User: How can a nanobody grip a surface that mixes acidic side chains with exposed greasy ones? The target is the FAD assembly factor SdhE, from Pseudomonadota.

Target: MEEKAQKLLWRCRRGTKELDILMMTFLENHYRDAEPALKQAFEDMLDMQDPELYALVTGMQESHDHHINKVIEFMRT

Starting nanobody: EVQLVESGGGLVQPGGSLRLSCAASDYSISFEYMGWYRQAPGKGREFVAAILDNGQTAYADSVKGRFTISRDNSKNTVYLQMNSLRAEDTAVYYCAADAGVLTRDNYWGQGTQVTVSS

Folding the sequences together gives this model.
């Protein structure tokens, strides 16, 4: 169903231009083929407040979740 | 080179207040992210509060309702108003900033000590 993909795309638009681009790019290029745990990690990141997500993506904060760290690695490369 | 300089730390009684400030040495850099982290003896560095240049804020659960983060973008300065301080807030508080998510230009201050003790 395309309904889940549209909901995820809408959730990627958070009002922080660069962060929106990184989240939408992951959704477009990596999400569909990701293992379930990686998909869940990405969805968990969409529930974060923008300053927290920003800090994780930039390395200001660390995550103990291996799958979140993998999502971040895809965004950096 | 940019340096972040914290000030406002000190010794305070439980229930008291302190206001931390952090200013960047180079006004030519525009920070998207500014925030505060803290580290108590024997513990890892933990998130306290952050504010983005668009005004969005986030707080650790342990400080919500007691701490308020703000910023003055014209001075590249971030503030942390700490009220209702508790002994468990005792830590070195570090200022943090980042200029852009794509560049990952993380900046950290040297830290300022906050001690909450009767």
């Amino acid at each position: 169903m395309e309904e889940k993909a549209q909901k995820l795309l809408w959730r990627c638009r958070r009002g922080t231009k660069e962060l929106d681009i990184l989240m939408m790019t992951f959704l477009e290029n990596h999400y569909r083929d990701a293992e379930p745990a990686l998909k869940q990690a990405f969805e968990d990141m969409l529930d974060m407040q923008d300053p927290e997500l920003y800090a994780l993506v930039t390395g200001m904060q660390e995550s103990h979740d291996h799958h979140i760290n993998k999502v971040i690695e895809f965004m950096r490369t | 080179e940019v340096q972040l300089v914290e000030s406002g730390g000190g010794l305070v009684q439980p229930g008291g207040s302190l206001r931390l400030s952090c200013a960047a040495s180079d006004y030519s850099i525009s920070f998207e992210y500014m925030g505060w982290y803290r580290q108590a003896p024997g513990k890892g560095r933990e998130f306290v509060a952050a504010i983005l240049d668009n005004g969005q804020t986030a707080y650790a659960d342990s400080v919500k309702g007691r701490f308020t983060i703000s910023r003055d973008n014209s001075k590249n300065t971030v503030y942390l108003q700490m009220n209702s301080l508790r002994a468990e807030d005792t830590a070195v508080y570090y200022c943090a900033a980042d200029a852009g998510v794509l560049t990952r230009d993380n900046y950290w201050g040297q830290g300022t000590q906050v001690t909450v003790s009767s």

Model: It must cover the greasy parts without stranding charges. Here the target offers Pro51, Tyr54 and Met60, flanked by acidic Glu18 and Asp50. All structures and outcomes are computed, with each effect judged from a predicted interface and nothing measured in a lab. Numbering runs sequentially along each chain, without an antibody scheme. Mutations are always in the binder, and the residues they contact are the target's.

User: What happens with tyrosine 33 to aspartate, leucine 52 to alanine and tyrosine 107 to phenylalanine?

Model: Tyr33 in CDR1 covers target Tyr54, Ala55 and Met60, Leu52 in CDR2 meets Asp50, Pro51 and Tyr54, and Tyr107 grazes Met60. This variant is much less likely to bind, by the model, and has no reliable pose. Shrinking two side chains probably uncovers the greasy patch.

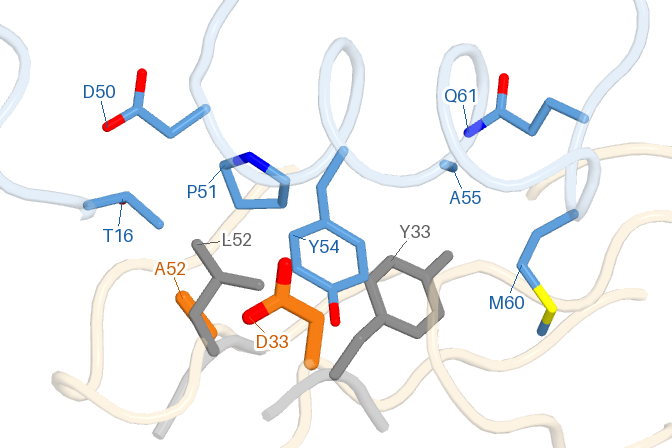
Tyrosine 33 to aspartate and leucine 52 to alanine, overlaid on the earlier pose near Pro51, Tyr54 and Met60, with old side chains gray, new ones orange and target residues blue. Here and below, any dashes link polar atoms that lie close in one sampled model; only those that persist from model to model count as bonds in the text.

User: And glutamate 32 to valine, glutamine 56 to proline and asparagine 106 to leucine?

Model: Glu32 hydrogen-bonds to target Tyr54 near the like-charged Glu18, Gln56 bonds to Asp50, and Asn106 to the Thr58 backbone. Predicted binding is about unchanged, so the start remains the incumbent, the best design so far. The replacements touch Tyr54, Asp50 and Pro51, and Met60 respectively, without those bonds. Relief from repulsion may offset the loss.

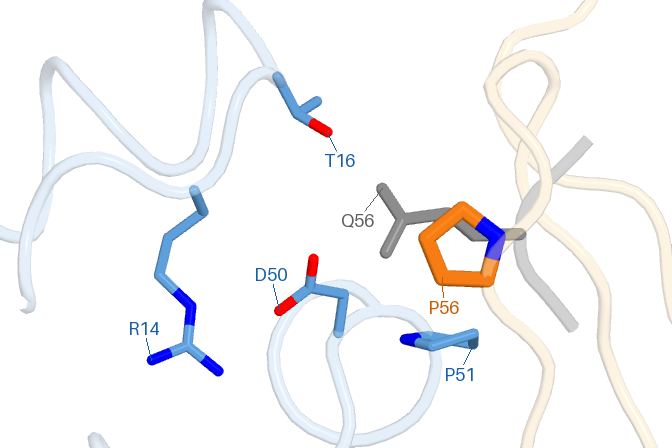
Glutamine 56 to proline, beside target Asp50 and Pro51.

User: What about glutamate 32 to phenylalanine, aspartate 98 to methionine and leucine 102 to tyrosine?

Model: Glu32 and CDR3's Asp98 both hydrogen-bond to target Tyr54, while Leu102 lies against Glu18 and Leu22. The model rates binding less likely and cannot place the binder confidently. Three larger side chains may crowd the site.

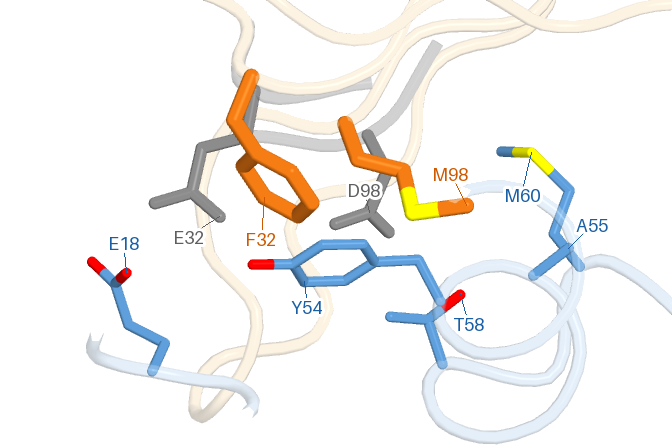
Aspartate 98 to methionine and glutamate 32 to phenylalanine, around target Tyr54.

User: In CDR2, how do alanine 50 to threonine, leucine 52 to valine and alanine 58 to leucine fare?

Model: All three original residues touch target Pro51, Ala50 only lightly, and Ala58 also meets Gln49. Binding becomes much less likely in the prediction, with no settled pose. The fit around that rigid proline may tolerate little reshaping.

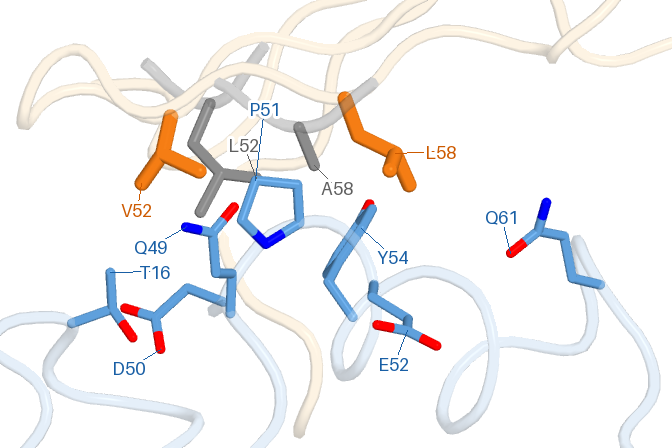
Leucine 52 to valine and alanine 58 to leucine, near target Gln49 and Pro51.

User: Suppose alanine 58 to leucine comes with threonine 57 to alanine and alanine 97 to proline?

Model: Ala58 rests on target Gln49 and Pro51, Thr57 brushes both, and Ala97 skims Met60. By the model, this is far less likely to bind, and its placement is uncertain. Leucine may be too long, though proline could also distort the base of CDR3.

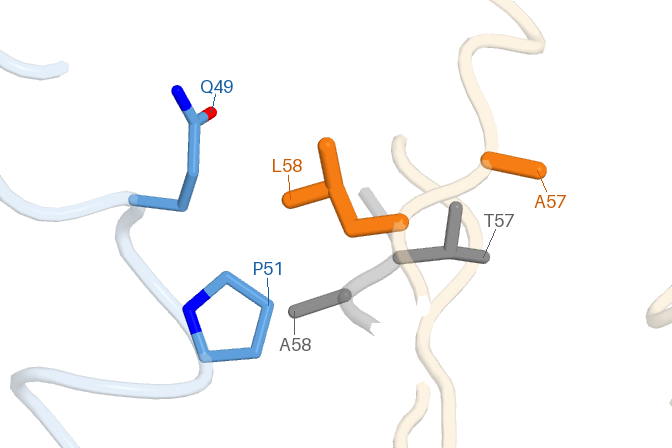
Alanine 58 to leucine and threonine 57 to alanine, beside target Gln49 and Pro51.

User: What of glutamate 32 to glutamine, tyrosine 33 to serine and arginine 104 to glutamate?

Model: Glu32 and Tyr33 flank target Tyr54, and Arg104 sits against the similarly charged Arg76. The computed likelihood of binding falls sharply, leaving no dependable pose. Two charge repulsions should disappear, so losing the Tyr33 ring is a plausible cause.

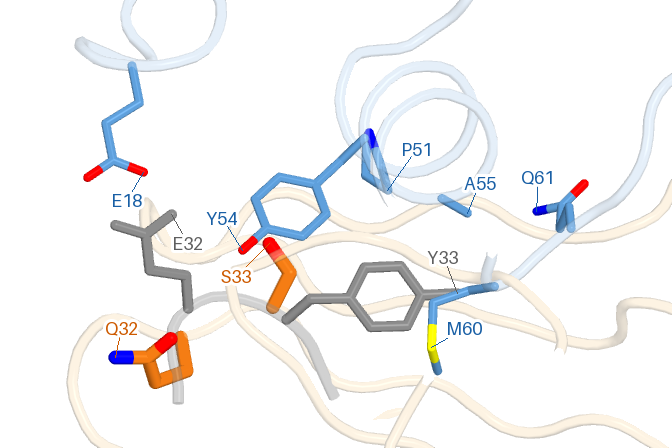
Tyrosine 33 to serine and glutamate 32 to glutamine, overlaid on the earlier pose near target Glu18, Tyr54 and Met60.

User: And tyrosine 33 to methionine, alanine 50 to leucine and alanine 97 to tryptophan?

Model: Tyr33 spans target Tyr54 to Met60, while the alanines just reach Pro51 and Met60 respectively. The model finds binding much less likely and no convincing arrangement. Methionine lacks a flat face, and the alanine sites may lack room.

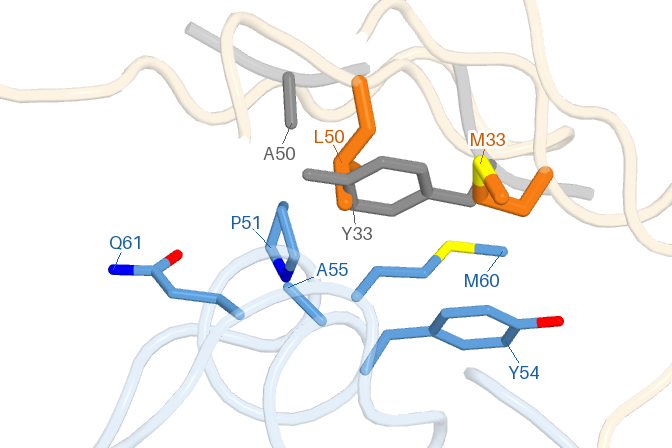
Tyrosine 33 to methionine and alanine 50 to leucine, near target Pro51, Tyr54 and Met60.

User: How about leucine 52 to glycine, alanine 58 to valine and leucine 102 to phenylalanine?

Model: Leu52 and Ala58 share target Pro51, and Leu102 meets Glu18 and Leu22. Predicted binding is far less likely, with the pose unresolved. Glycine may leave a hollow over Pro51 and loosen CDR2.

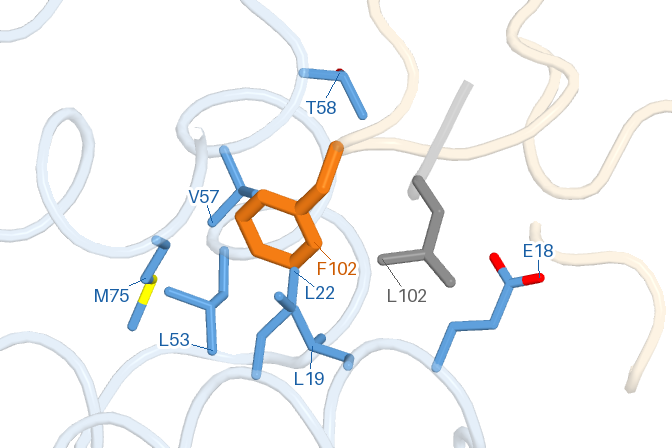
Leucine 102 to phenylalanine, overlaid on the earlier pose near target Glu18 and Leu22.

User: Within CDR3, what do aspartate 98 to alanine, glycine 100 to aspartate and arginine 104 to leucine do?

Model: Asp98 and the Gly100 backbone hydrogen-bond to target Tyr54, and Arg104 faces Arg76. The variant is about as likely to bind, by the model, and the incumbent stays. Ala98 and Asp100 only graze Tyr54, Leu104 lies against Arg76, and binder Tyr37 loses its bond to Gln61. Removing the positive pairing perhaps balances the lost bonds.

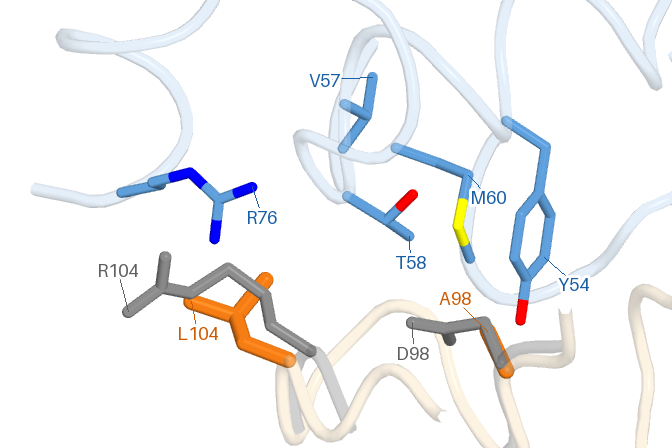
Arginine 104 to leucine and aspartate 98 to alanine, near target Tyr54 and Arg76.

User: What follows from tyrosine 33 to histidine, leucine 52 to isoleucine and valine 101 to isoleucine?

Model: Tyr33 and Leu52 adjoin target Tyr54, and Val101 nestles among Glu18, Leu22, Tyr54, Val57 and Thr58. Binding is less likely in the model, which offers no trustworthy pose. Even conservative swaps may upset such close packing.

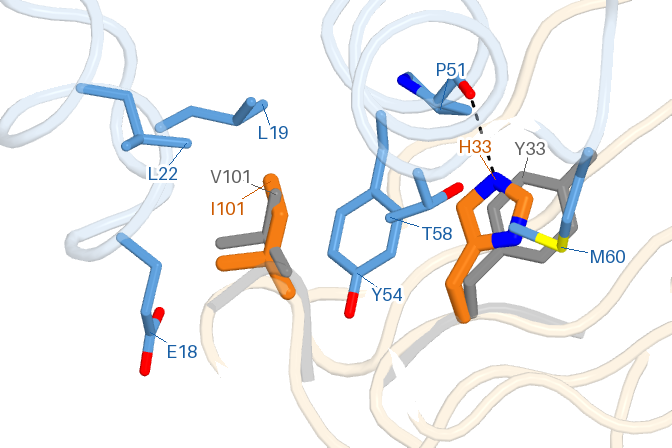
Valine 101 to isoleucine and tyrosine 33 to histidine, near target Leu22, Tyr54 and Met60.

User: And threonine 57 to tyrosine, alanine 96 to tyrosine and glycine 100 to phenylalanine?

Model: Thr57 skims target Gln49 and Pro51, Ala96 touches Met60, and Gly100 bonds to Tyr54. This combination is predicted to be much less likely to bind, with no firm placement. The added rings probably need more room than exists.

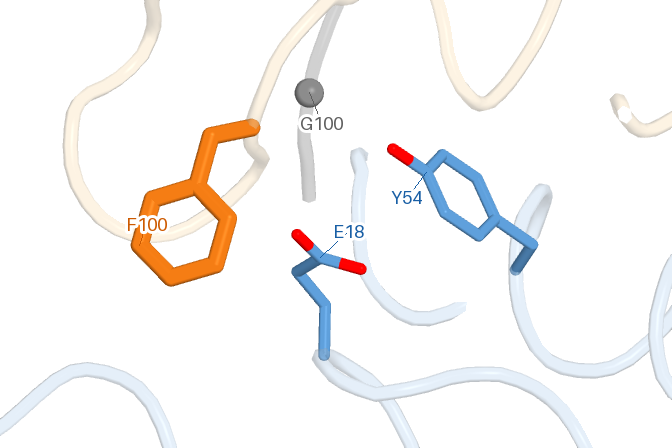
Glycine 100 to phenylalanine, beside target Glu18 and Tyr54.

User: What if glutamate 32 to valine joins aspartate 98 to alanine and arginine 104 to leucine?

Model: Both acids hydrogen-bond to target Tyr54, with Glu32 near Glu18, while Arg104 faces Arg76. The variant is more likely to bind, by the model, and becomes the incumbent. Val32 rests on Tyr54, Ala98 and Leu104 make only light contacts, and binder Leu102 eases away from Glu18 and Leu22. Removing both like-charge pairings may explain the gain, since each earlier neutral variant removed just one.

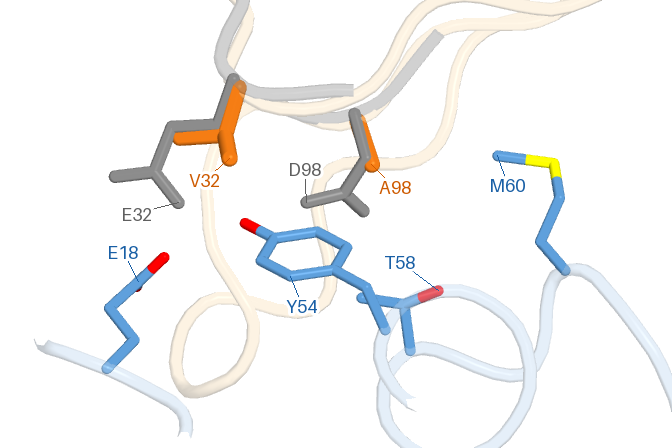
Aspartate 98 to alanine and glutamate 32 to valine, near target Glu18 and Tyr54.

User: From there, what about glutamine 56 to proline, leucine 102 to tyrosine and leucine 104 to tyrosine?

Model: Gln56 bonds to target Asp50, Leu102 grazes Glu18 and Leu22, and Leu104 grazes Thr58 and Arg76. The model makes binding more likely, so all three carry forward. Pro56 meets Asp50 and Pro51, Tyr102 reaches Leu22, and Tyr104 lies against Arg76. Binder Asn54 also gains hydrogen bonds to Thr16 and the Gly15 backbone. The rings may fill loose edges while proline steadies CDR2, although Tyr102 also featured in a poorer variant.

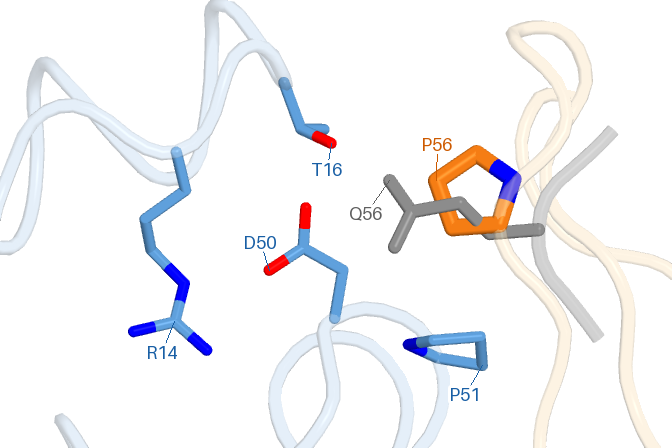
Glutamine 56 to proline, near target Thr16, Asp50 and Pro51.

User: How do valine 32 to isoleucine, alanine 58 to tyrosine and glycine 100 to tyrosine compare?

Model: Val32 touches target Tyr54, Ala58 touches Pro51, and Gly100 lightly meets Glu18, Tyr54 and Thr58. Against the incumbent, modelled binding is far less likely, without a credible pose. Rings replacing such small residues could force the surfaces apart.

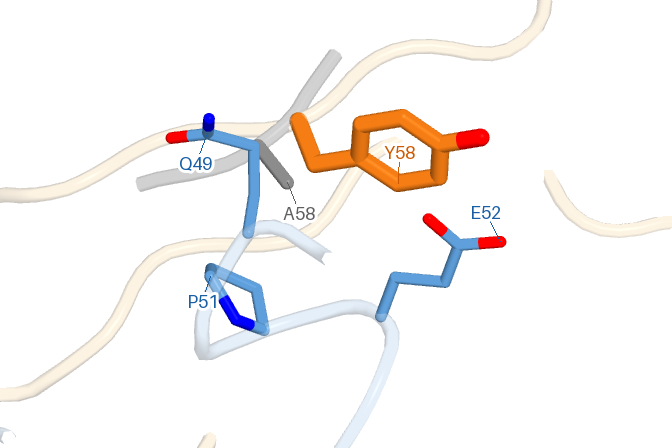
Alanine 58 to tyrosine, beside target Gln49, Pro51 and Glu52.

User: And tyrosine 33 to glutamate, asparagine 54 to phenylalanine and threonine 57 to glutamate?

Model: Tyr33 covers target Tyr54, Ala55 and Met60, Asn54 bonds to Gly15 and Thr16, and Thr57 brushes Gln49 and Pro51. The predicted chance of binding drops steeply, and no clear pose emerges. Phenylalanine cannot make asparagine's side-chain bonds, and added acids probably suit this partly acidic surface poorly.

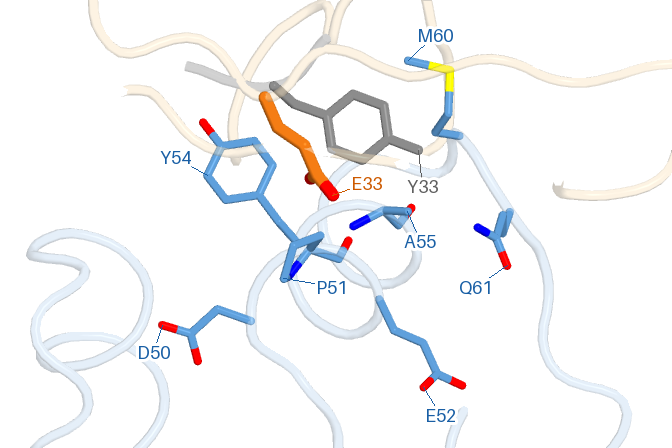
Tyrosine 33 to glutamate, overlaid on the earlier pose near target Tyr54, Ala55 and Met60.

User: What about alanine 50 to isoleucine, leucine 52 to isoleucine and glycine 100 to leucine?

Model: Ala50 and Leu52 border target Pro51, while Gly100 skims Glu18 and Tyr54. By the model, binding is much less likely and the orientation unclear. Extra greasy bulk seemingly cannot substitute for matching shape.

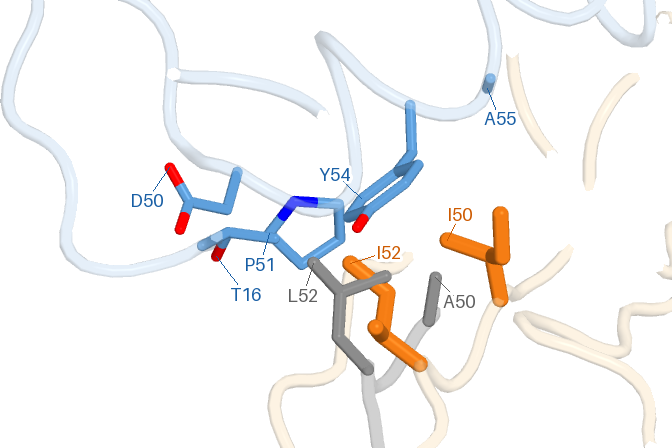
Leucine 52 to isoleucine and alanine 50 to isoleucine, around target Pro51 and Tyr54.

User: And leucine 52 to tryptophan, asparagine 54 to phenylalanine and proline 56 to arginine?

Model: Leu52 and Pro56 press on target Asp50 and Pro51, and Asn54 bonds to Gly15 and Thr16. This one is far less likely to bind in the prediction, with no assured pose. Arginine could pair with Asp50, but three bulky residues probably overfill this stretch.

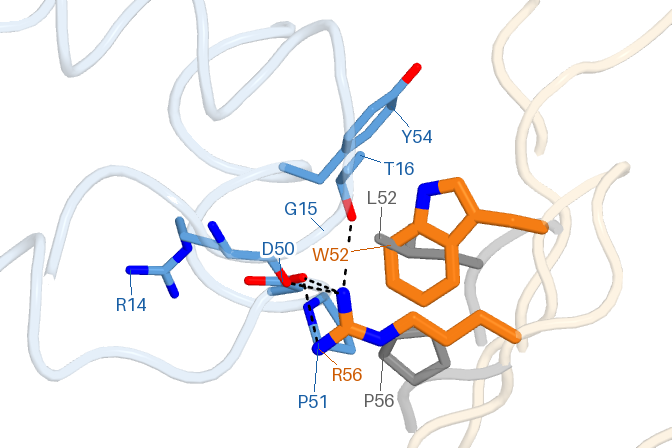
Leucine 52 to tryptophan and proline 56 to arginine, near target Thr16, Asp50 and Pro51.

User: What comes of alanine 58 to threonine, glycine 100 to aspartate and asparagine 106 to leucine?

Model: Ala58 contacts target Pro51, Gly100 brushes Tyr54, and Asn106 touches Met60 and bonds to the Thr58 backbone. Binding is more likely, by the model, making this the incumbent. Binder Thr58 keeps the Pro51 contact, Asp100 makes a backbone bond to Tyr54, and Leu106 covers target Thr58 and Met60. Better packing and that bond may outweigh Asp100's closeness to Glu18, though no mutation is tested alone.

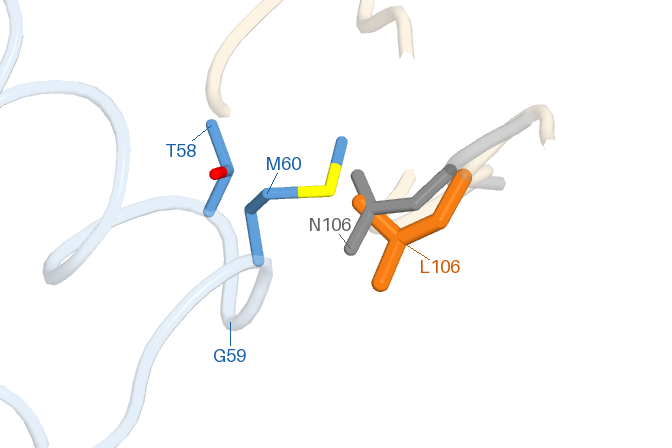
Asparagine 106 to leucine, beside target Thr58, Gly59 and Met60.

User: And proline 56 to alanine, aspartate 100 to isoleucine and tyrosine 104 to methionine?

Model: Pro56 touches target Pro51, Asp100 bonds to Tyr54 near Glu18, and Tyr104 spans Thr58 and Arg76. The model judges binding much less likely. Ala56 keeps its contact and binder Leu106 gains Gly59, but Ile100 loses the backbone bond and Met104 misses Arg76. These losses may contribute, though they hardly explain so large a drop.

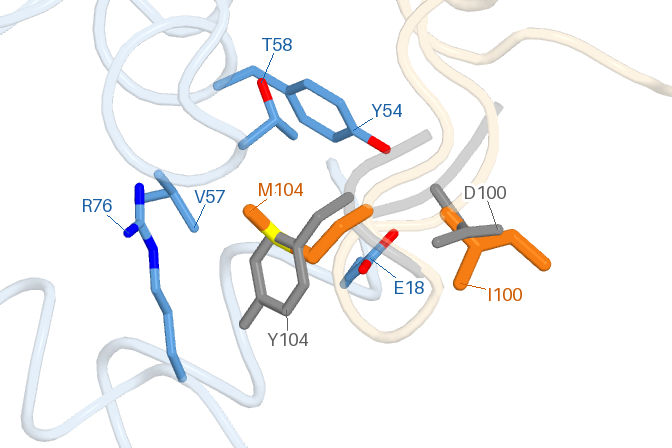
Aspartate 100 to isoleucine and tyrosine 104 to methionine, near target Glu18, Tyr54 and Arg76.

User: Which design is best overall, and what does this target want?

Model: The best carries Val32, Pro56, Thr58, Ala98, Asp100, Tyr102, Tyr104 and Leu106. By the model it is far more likely to bind than the start, with a moderately confident interface.

Final nanobody: EVQLVESGGGLVQPGGSLRLSCAASDYSISFVYMGWYRQAPGKGREFVAAILDNGPTTYADSVKGRFTISRDNSKNTVYLQMNSLRAEDTAVYYCAAAADVYTYDLYWGQGTQVTVSS

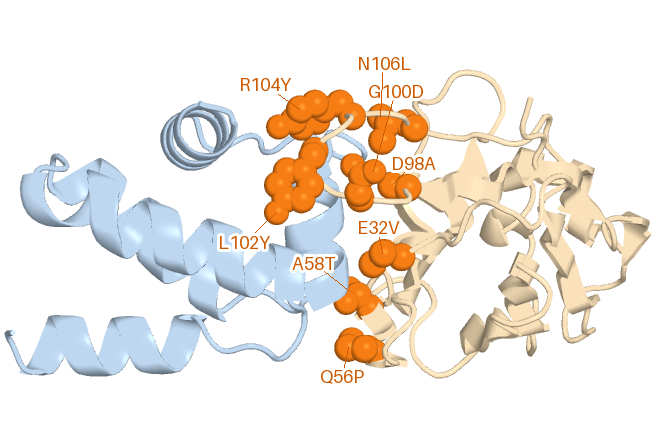
The final complex, with the target pale blue, the binder pale orange and side chains that differ from the start as orange spheres.

The predictions favor close, nonpolar cover of target Pro51, Tyr54 and Met60. Binder Tyr33 and Leu52 supply it, and every variant replacing either fares worse, though always alongside other mutations. Val101 fills the niche by target Leu22 and Val57, while Ala96, Leu106 and framework Tyr37 and Trp108 surround Met60.

At the binder's edges, they favor uncharged residues at 32 and 98, tyrosines at 102 and 104, proline at 56, and Asn54 for hydrogen bonding. They disfavor enlarging Ala50, Ala96 or Ala97, and large hydrophobic side chains at 58 or 100, where threonine and aspartate are accommodated. Like charges facing target Glu18 or Arg76 seem best avoided, with Asp100 a tolerated exception.